Reading a Binder Interface on an Exonuclease Domain

The surface that the binder covers is a mostly basic patch with exposed aromatic rings, made of helix and loop residues. It belongs to the exonuclease domain-containing protein from Theria, and the sequence shown may be one domain of that protein. All structures and outcomes here are computed, and no experiment has tested which way any substitution really shifts binding.

Target sequence: LAGRTEKGKKMVALDCEMVGTGPKGHTSSLARCSIVSYSGDILYDEYIRPPCKIVDYRTKWSGIKKEHMINATPFKVARREILKILLGKIVVGHAIHNDFKALHYFHPKPLTRDTSRIPILNSRAGFPENESISLKRLTKQLLQQDIQVSGGHSSVEDAKATMDLYKLVEVEWEQQLARSPPSQE
Starting design, a 63-residue minibinder: MSEEEFDKYIDIQGKLVEFLEENGIDIDASEIEYDGDALSVFYEIAESLSQEQKEKLLKILEQ

In silico complex, binder last:
Amino acid sequence: LAGRTEKGKKMVALDCEMVGTGPKGHTSSLARCSIVSYSGDILYDEYIRPPCKIVDYRTKWSGIKKEHMINATPFKVARREILKILLGKIVVGHAIHNDFKALHYFHPKPLTRDTSRIPILNSRAGFPENESISLKRLTKQLLQQDIQVSGGHSSVEDAKATMDLYKLVEVEWEQQLARSPPSQE
Amino acid sequence: MSEEEFDKYIDIQGKLVEFLEENGIDIDASEIEYDGDALSVFYEIAESLSQEQKEKLLKILEQ
Repeated sequence: LAGRTEKGKKMVALDCEMVGTGPKGHTSSLARCSIVSYSGDILYDEYIRPPCKIVDYRTKWSGIKKEHMINATPFKVARREILKILLGKIVVGHAIHNDFKALHYFHPKPLTRDTSRIPILNSRAGFPENESISLKRLTKQLLQQDIQVSGGHSSVEDAKATMDLYKLVEVEWEQQLARSPPSQE
Repeated sequence: MSEEEFDKYIDIQGKLVEFLEENGIDIDASEIEYDGDALSVFYEIAESLSQEQKEKLLKILEQ
């Protein structure tokens, strides 16, 4: 239907997995990115080779292993593809500023939705409104789903969960944003 | 947006992030009122920048 088609073209969910680069592996560099549509269809899902040497794969959390890097898309190519998808869209994510930083990119705040910063999402899950609650905990409480169970995180799984969480509060939160645009304090 | 405009747009974004990293400026993007105009970043951090840093940043934004 027209409303669903139009919304599906204007809203996507993004999740990234990072590896450690730089001194002592402390810099977070993009190694996988997944983008899903409003309906949950995979729009992008690629392993990405950072432009600098990987010091720490962080596999326990990232799910990234050395074999994933063999045929991974170079960062510069992947970045262009990803940002082309994000351009002009409302982008949903969890602690999404970390994802944008890894993409070397600033997405417009009016087009950004961060499920780690939505007070009504926290309160519905029984958590304090002013805390950043993990995607795993929110998903367990509100969707009765266990994500990130083994083998590290999956950015596809996480992106889908993030979109599903946002849909729970979408009507109310969009109304709140319309009354208090992001440029106001 | 043409492909040339898009490539310029994302290039400016990349140079902006590199500028921040080179100057040790750690910005939480969720705290910036970025509206799609890279000048918004300049206005958020201008008071913390040296004159030399401001000139470099403005050159990035003017390309």

On the target, Arg79, Arg80, Leu83 and Lys84 lie on one helix, and His97, Phe100 and Lys101 on another. Loops supply Leu87, the run from His104 to Pro110, and Arg117. In the starting model, the binder's first helix lies against this surface with Glu3, Phe6, Asp7, Ile10, Gln13, Leu16, Val17 and Leu20. The loop after it adds Asp28 through Tyr34. Each variant below is compared with the parent sequence, meaning the best design so far.

1. What happens when Leu20Trp, late in helix 1, is combined with Tyr34Glu in the loop? Result: the variant ranks worse, and the parent sequence stays as it is. Binder Trp20 still packs against target Phe106, as Leu20 does. Position 34 changes more. Tyr34 packs against target Phe106, His107 and Pro108 and pairs backbone to backbone with Lys109, whereas Glu34 has only slight contact with Lys109 and Pro110. Binder Leu16 also loses Phe106. A likely reason is that glutamate has no aromatic ring to offer this part of the target, though the pair does not separate the two effects.

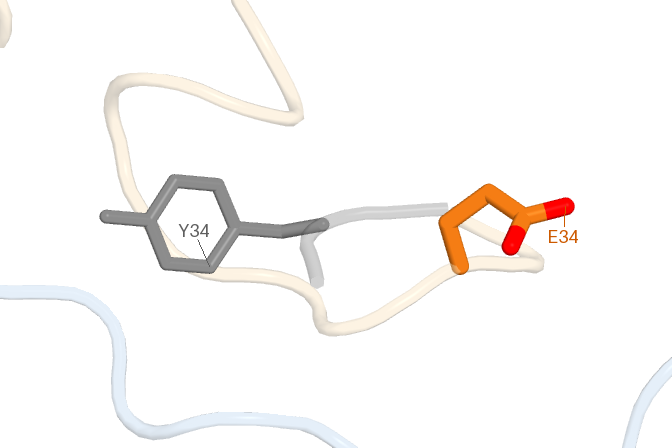
Close-up of Tyr34Glu, with the old side chain gray and the new one orange, the old binder laid onto the new pose, and no target residue (blue) close enough to be drawn. Each close-up shows one of several predicted models, with close polar atoms joined by dashes; the text follows the consensus of the predictions, so the two can differ.

2. Can Ile10Leu, in the middle of helix 1, be paired with Asp28Ala in the loop? Result: predicted binding is weaker, so neither substitution is kept. The listed contacts hardly move. Leu10 keeps the backbone hydrogen bond to target Arg79 and the packing against Arg80 and Leu83, and Ala28 still touches His97 as Asp28 does. The contacts therefore do not explain the drop, and the pair cannot show which substitution matters.

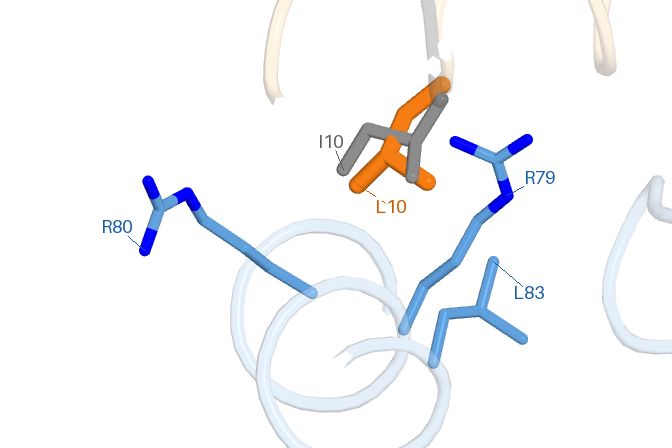
Close-up of Ile10Leu beside target residues Arg79, Arg80 and Leu83.

3. What do three substitutions do together: Phe6Leu near the start of helix 1, with Ala29Ile and Glu33Gln in the loop? Result: the variant ranks far worse, and the parent sequence is unchanged. In the parent, Phe6 packs across target Arg80, Leu83, Lys84 and Leu87, Ala29 packs on Phe106, and Glu33 forms a salt bridge with Lys109 while sitting near the like-charged Glu185. The variant has no reliably modelled placement, so its new contacts cannot be read. Losing the aromatic ring at position 6 may contribute, but the three changes are not separated.

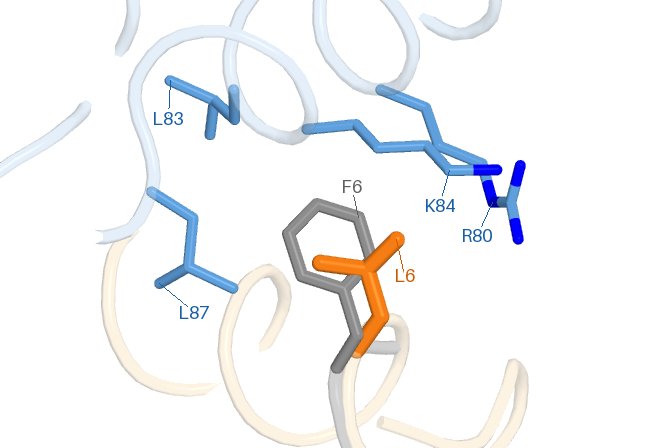
Close-up of Phe6Leu beside target residues Arg80, Leu83, Lys84 and Leu87.

4. What does Val17Ala, on helix 1, do by itself? Result: the variant ranks better, and Ala17 enters the parent sequence. Val17 packs against target His104 and Phe106, while Ala17 keeps only the contact with His104. The gain comes despite a shorter contact list, so the contacts alone do not account for it. One possibility is that the smaller side chain sits more comfortably against the target here.

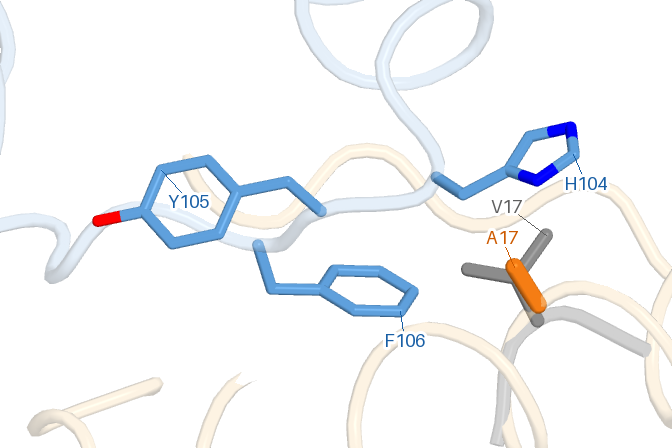
Close-up of Val17Ala beside target residues His104, Tyr105 and Phe106.

5. How does the loop respond to Asp28Lys together with Gly36Asp? Result: the predicted effect is negative, and the parent sequence keeps Asp28 and Gly36. In this parent, Asp28 touches target His97 and forms a salt bridge with Arg117. Lys28 keeps the first contact and loses the second. Gly36 only grazes Pro108, and Asp36 has no steady contact. Elsewhere, binder Asp26 loses its salt bridge with Lys101, Ile27 its packing on Phe106, and Ser30 its backbone hydrogen bond to Lys109. Lysine carries the same charge as Arg117, which probably counts against it, though Gly36Asp may share the blame.

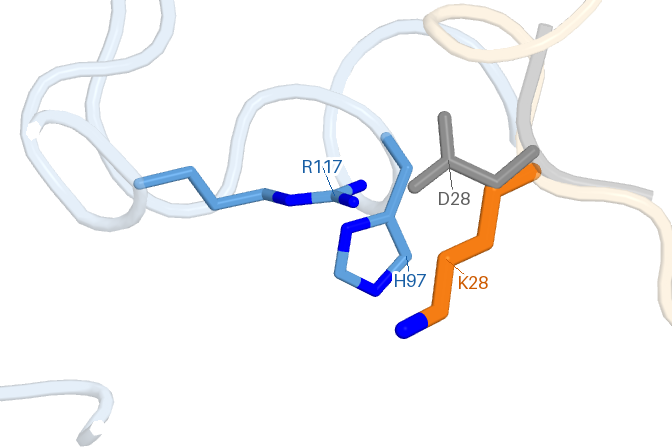
Close-up of Asp28Lys beside target residues His97 and Arg117.

6. What if helix 1 takes Glu5Gln, Leu16Phe and Ala17Val, the last restoring the original valine? Result: this combination is expected to hurt, and none of it is carried forward. Position 5 has no steady target contact before or after. Phe16 still packs on target Phe106, and Val17 still packs on His104. The losses are in the loop, where Ile27 leaves Phe106 and Asp28 leaves His97. Added bulk at positions 16 and 17 may disturb the fit, but the three substitutions are not tested apart.

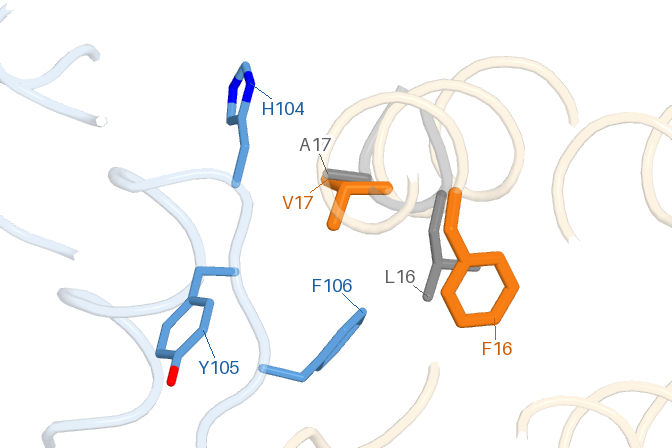
Close-up of Ala17Val and Leu16Phe beside target residues His104, Tyr105 and Phe106.

7. Does Glu21Asp, near the end of helix 1, matter when joined to Ser30Glu in the loop? Result: predicted binding is about the same, and the parent sequence stays. Glu21 makes only slight contact with target Thr27, and Asp21 makes none that is steady. Ser30 has a backbone hydrogen bond to Lys109 and another hydrogen bond to Arg117. Glu30 keeps the backbone bond, packs on Lys109 and forms a salt bridge with Arg117, but it also comes close to the like-charged Asp114. Binder Glu33 gains packing on Lys109. Attraction and repulsion around Glu30 may roughly cancel.

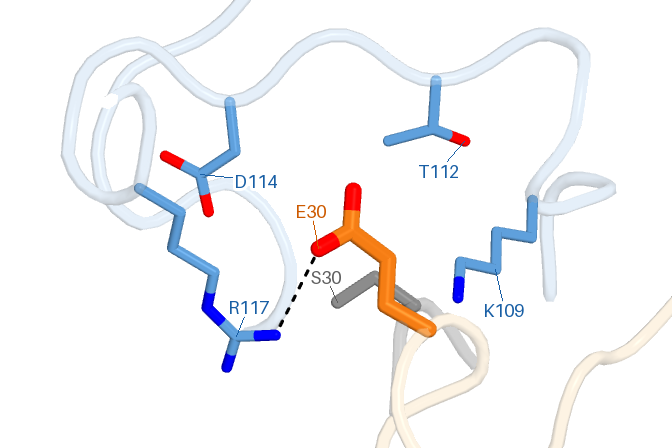
Close-up of Ser30Glu beside target residues Lys109, Thr112, Asp114 and Arg117.

8. How much does the side chain at position 16 of helix 1 count, judged by Leu16Ala alone? Result: the variant ranks level with the parent sequence, which is retained. Leu16 packs on target Phe106, and Ala16 has no steady contact. Other binder residues shift: Val41 and Phe42 now pack on Phe106 and Ile32 gains a backbone hydrogen bond to Lys109, while Phe6 loses Arg80 and both Leu20 and Tyr34 lose Phe106. These gains and losses may offset each other.

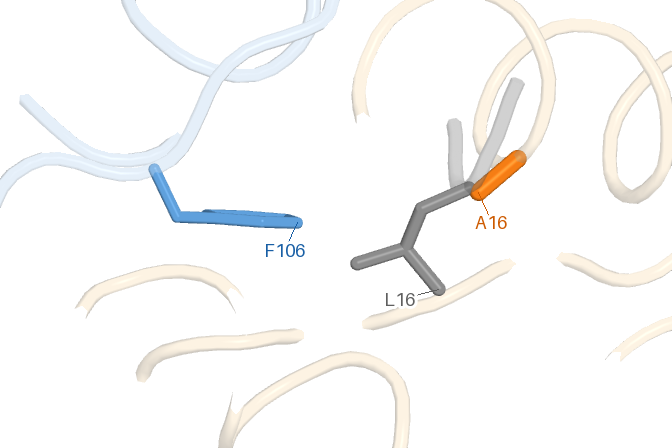
Close-up of Leu16Ala beside target residue Phe106.

9. Can helix 1 accept Gln13Leu next to Gly14Glu? Result: the pair is computed to be strongly unfavorable, and the parent sequence is kept. Gln13 packs on target Tyr105, and its side chain hydrogen-bonds to the backbone of Phe106. Gly14 has slight contact with Arg79 and His104. The variant's placement is too uncertain for its contacts to be read. Leucine cannot make a side-chain hydrogen bond, which is a plausible part of the problem, but Gly14Glu is not ruled out.

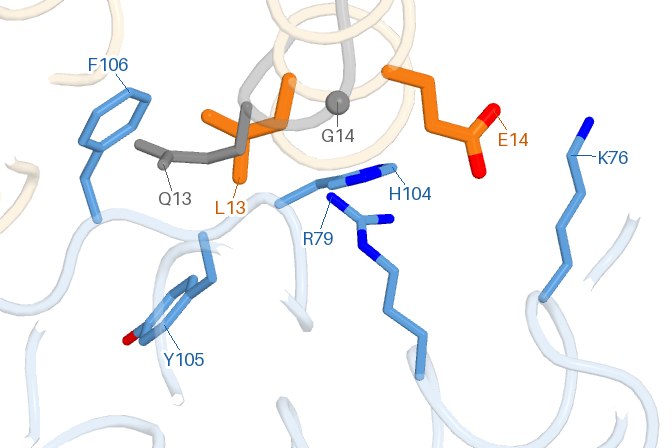
Close-up of Gln13Leu and Gly14Glu beside target residues Lys76, Arg79, His104, Tyr105 and Phe106.

10. What follows from Glu3Asp at the start of helix 1 together with Gly36Leu in the loop? Result: predicted binding is stronger, and both substitutions join the parent sequence. Glu3 forms salt bridges with target Arg80 and Lys84, and the shorter Asp3 keeps only the one with Lys84. Leu36 packs on Pro108, which Gly36 merely grazes. Tyr9 also gains Leu87, Ala29 gains Phe100 and Ser30 gains His97, while Leu16 and Ile27 lose Phe106 and Ser30 loses its backbone hydrogen bond to Lys109. The nonpolar side chain added beside Pro108 may help, but the pair shares the credit.

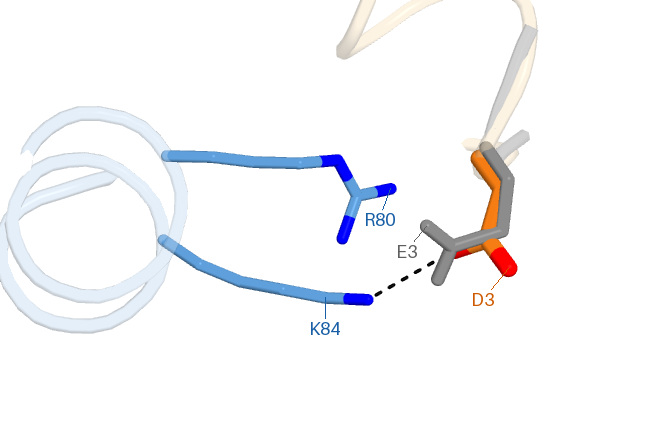
Close-up of Glu3Asp beside target residues Arg80 and Lys84.

11. What do Ala29Pro, in the loop, and Val41Leu, in helix 2, do together? Result: the predicted effect is positive, and both become part of the parent sequence. Ala29 packs on target Phe100 and Phe106. Pro29 packs on those two and also on His97 and Lys101, and it pairs backbone to backbone with His107. Leu41 keeps Val41's contact with Phe106, and Leu16 and Ile45 gain it. Tyr9 loses Leu87 and Tyr105, and Glu33 loses Ser183. Proline's wider nonpolar contact is a plausible source of the gain, though Val41Leu is not tested apart.

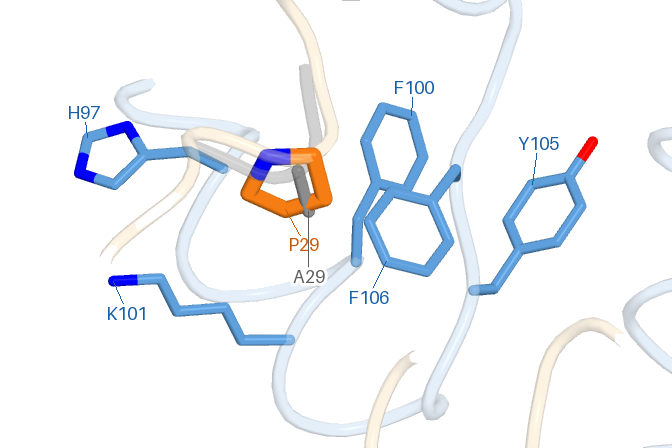
Close-up of Ala29Pro beside target residues His97, Phe100, Lys101, Tyr105 and Phe106.

12. Will Ile10Tyr in helix 1 work alongside Leu36Met in the loop? Result: the variant ranks far worse, so Ile10 and Leu36 remain. Ile10 packs on target Arg80 and Leu83 and makes a backbone hydrogen bond to Arg79, and Leu36 packs on Pro108. No dependable placement is predicted for the variant, so the new contacts are unknown. Tyrosine is much larger than isoleucine and may not fit in its place, but the pair leaves this unproven.

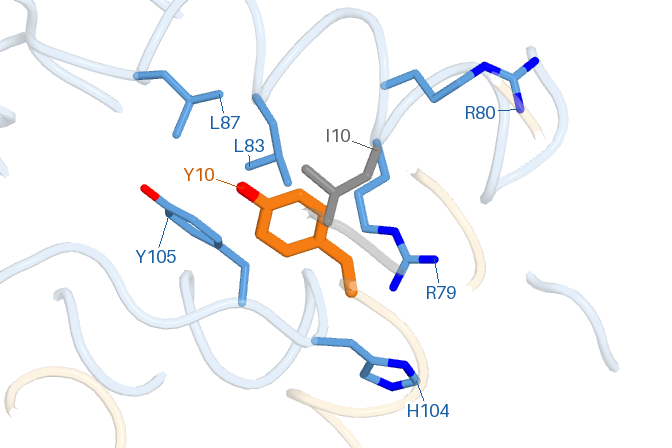
Close-up of Ile10Tyr beside target residues Arg79, Arg80, Leu83, Leu87, His104 and Tyr105.

13. How does the loop fare with Ile27Lys, Glu31Asn and Tyr34Lys at once? Result: predicted binding is far weaker, and the parent sequence does not change. Lys27 makes only slight contact with target Lys101 and Phe106, much as Ile27 does with Lys101. Glu31 packs on Lys109 and forms salt bridges with Lys109 and Arg117, while Asn31 keeps a single hydrogen bond to Lys109. Tyr34 packs on Phe106 and Pro108, and its side chain hydrogen-bonds to the backbone of Phe106. Lys34 has no steady contact, and Leu36 loses Pro108. Swapping negative charge for positive beside a basic surface is a likely handicap, shared among the three.

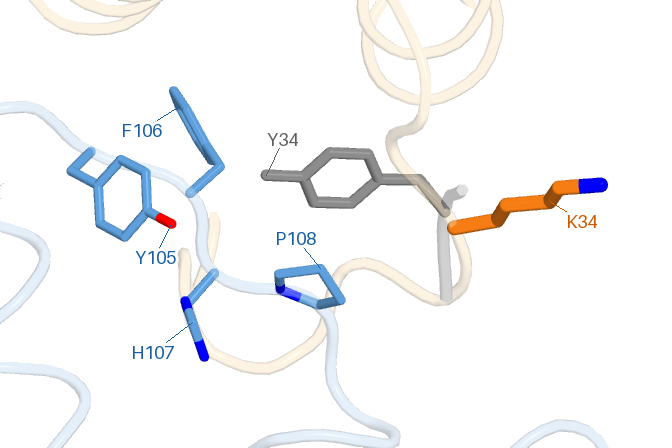
Close-up of Tyr34Lys beside target residues Tyr105, Phe106, His107 and Pro108.

14. What becomes of the interface with Tyr9Met and Leu20Glu in helix 1 and Ile32Leu in the loop? Result: the combination is expected to hurt badly, and it is set aside. Tyr9 has slight contact with target Leu87, Tyr105 and Phe106, and Met9 has none that is steady. Leu20 packs on Phe106, while Glu20 instead forms a salt bridge with Lys101. Leu32 keeps the backbone pairing with Lys109 and adds packing on Phe106, which Ile27 also gains along with a backbone hydrogen bond to Lys101. Phe6 loses Arg80, and Ala17 loses Phe106. Charge in place of a nonpolar side chain at position 20 may be costly, but the mixed contacts do not settle the matter.

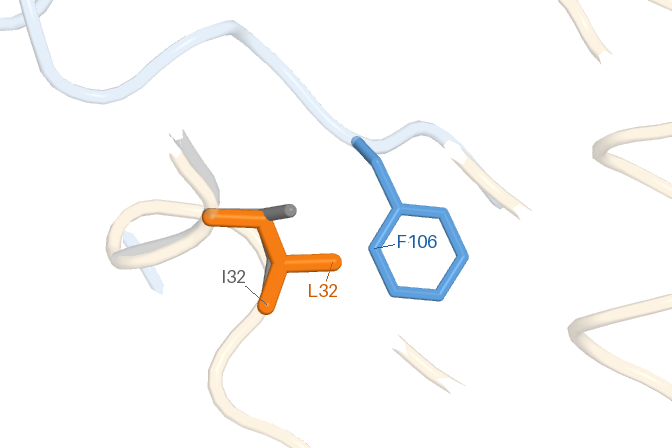
Close-up of Ile32Leu beside target residue Phe106.

15. What do Gln13Asn and Leu16Ile in helix 1 do with Ile32Val in the loop? Result: the variant ranks better, and all three substitutions enter the parent sequence. Asn13 keeps every listed contact of Gln13: packing on target Tyr105 and Phe106, and a side-chain hydrogen bond to the backbone of Phe106. Ile16 loses Leu16's contact with Phe106. Val32 keeps the backbone pairing with Lys109 and adds packing on Phe106. Tyr9 regains Leu87 and Tyr105, and Ile27 regains Phe106. The added nonpolar contact around Phe106 may explain the gain, but no single substitution can claim it.

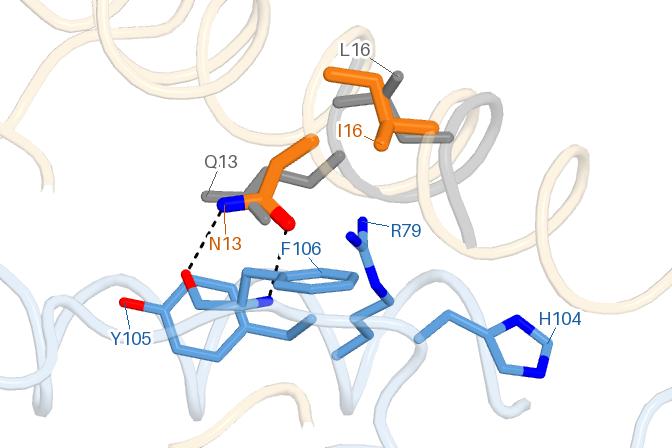
Close-up of Gln13Asn and Leu16Ile beside target residues Arg79, His104, Tyr105 and Phe106.

This last variant is the best design overall, and it is predicted to bind far better than the starting design. It carries Glu3Asp, Gln13Asn, Leu16Ile, Val17Ala, Ala29Pro, Ile32Val, Gly36Leu and Val41Leu.

Final design: MSDEEFDKYIDINGKIAEFLEENGIDIDPSEVEYDLDALSLFYEIAESLSQEQKEKLLKILEQ

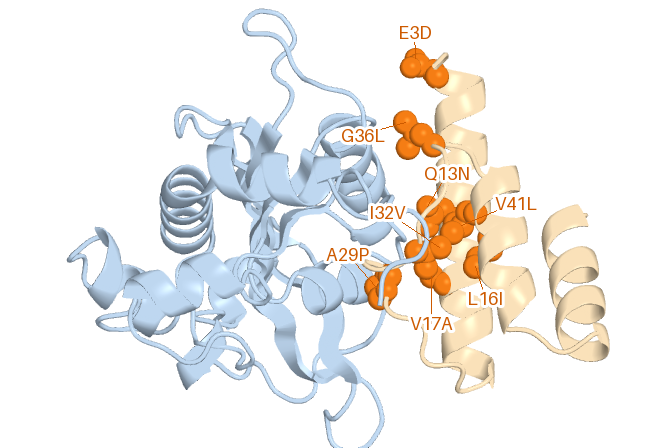
The whole final complex, with the target pale blue, the binder pale orange, and the side chains that differ from the start shown as orange spheres.

What does this target want from a binder? The predictions favor a nonpolar and aromatic core around target Phe106, ringed by acidic side chains that answer the basic residues.

On helix 1, they favor phenylalanine at position 6 and isoleucine at position 10, against Arg80 and Leu83. Position 13 seems to need a polar side chain that can reach the backbone of Phe106, since glutamine and asparagine both do so. Alanine suits position 17, the clearest lesson here because that substitution is tested alone. Position 16 is forgiving: alanine alone changes little. Leucine remains the safest choice at position 20, though both alternatives there are tested only in company.

In the loop, the predictions favor proline at position 29, valine at 32, tyrosine at 34 and leucine at 36, with the caution that each is judged in combination. Acidic residues at positions 3, 7, 26, 28 and 31 face target Lys84, Arg80, Lys101, Arg117 and Lys109.

What to avoid follows from the same picture: lysine at positions 28 and 34, where the target is already basic, and loss of the ring at 34, since neither glutamate nor lysine replaces its contacts. A longer contact list is not a guarantee, because Val17Ala ranks better with fewer contacts.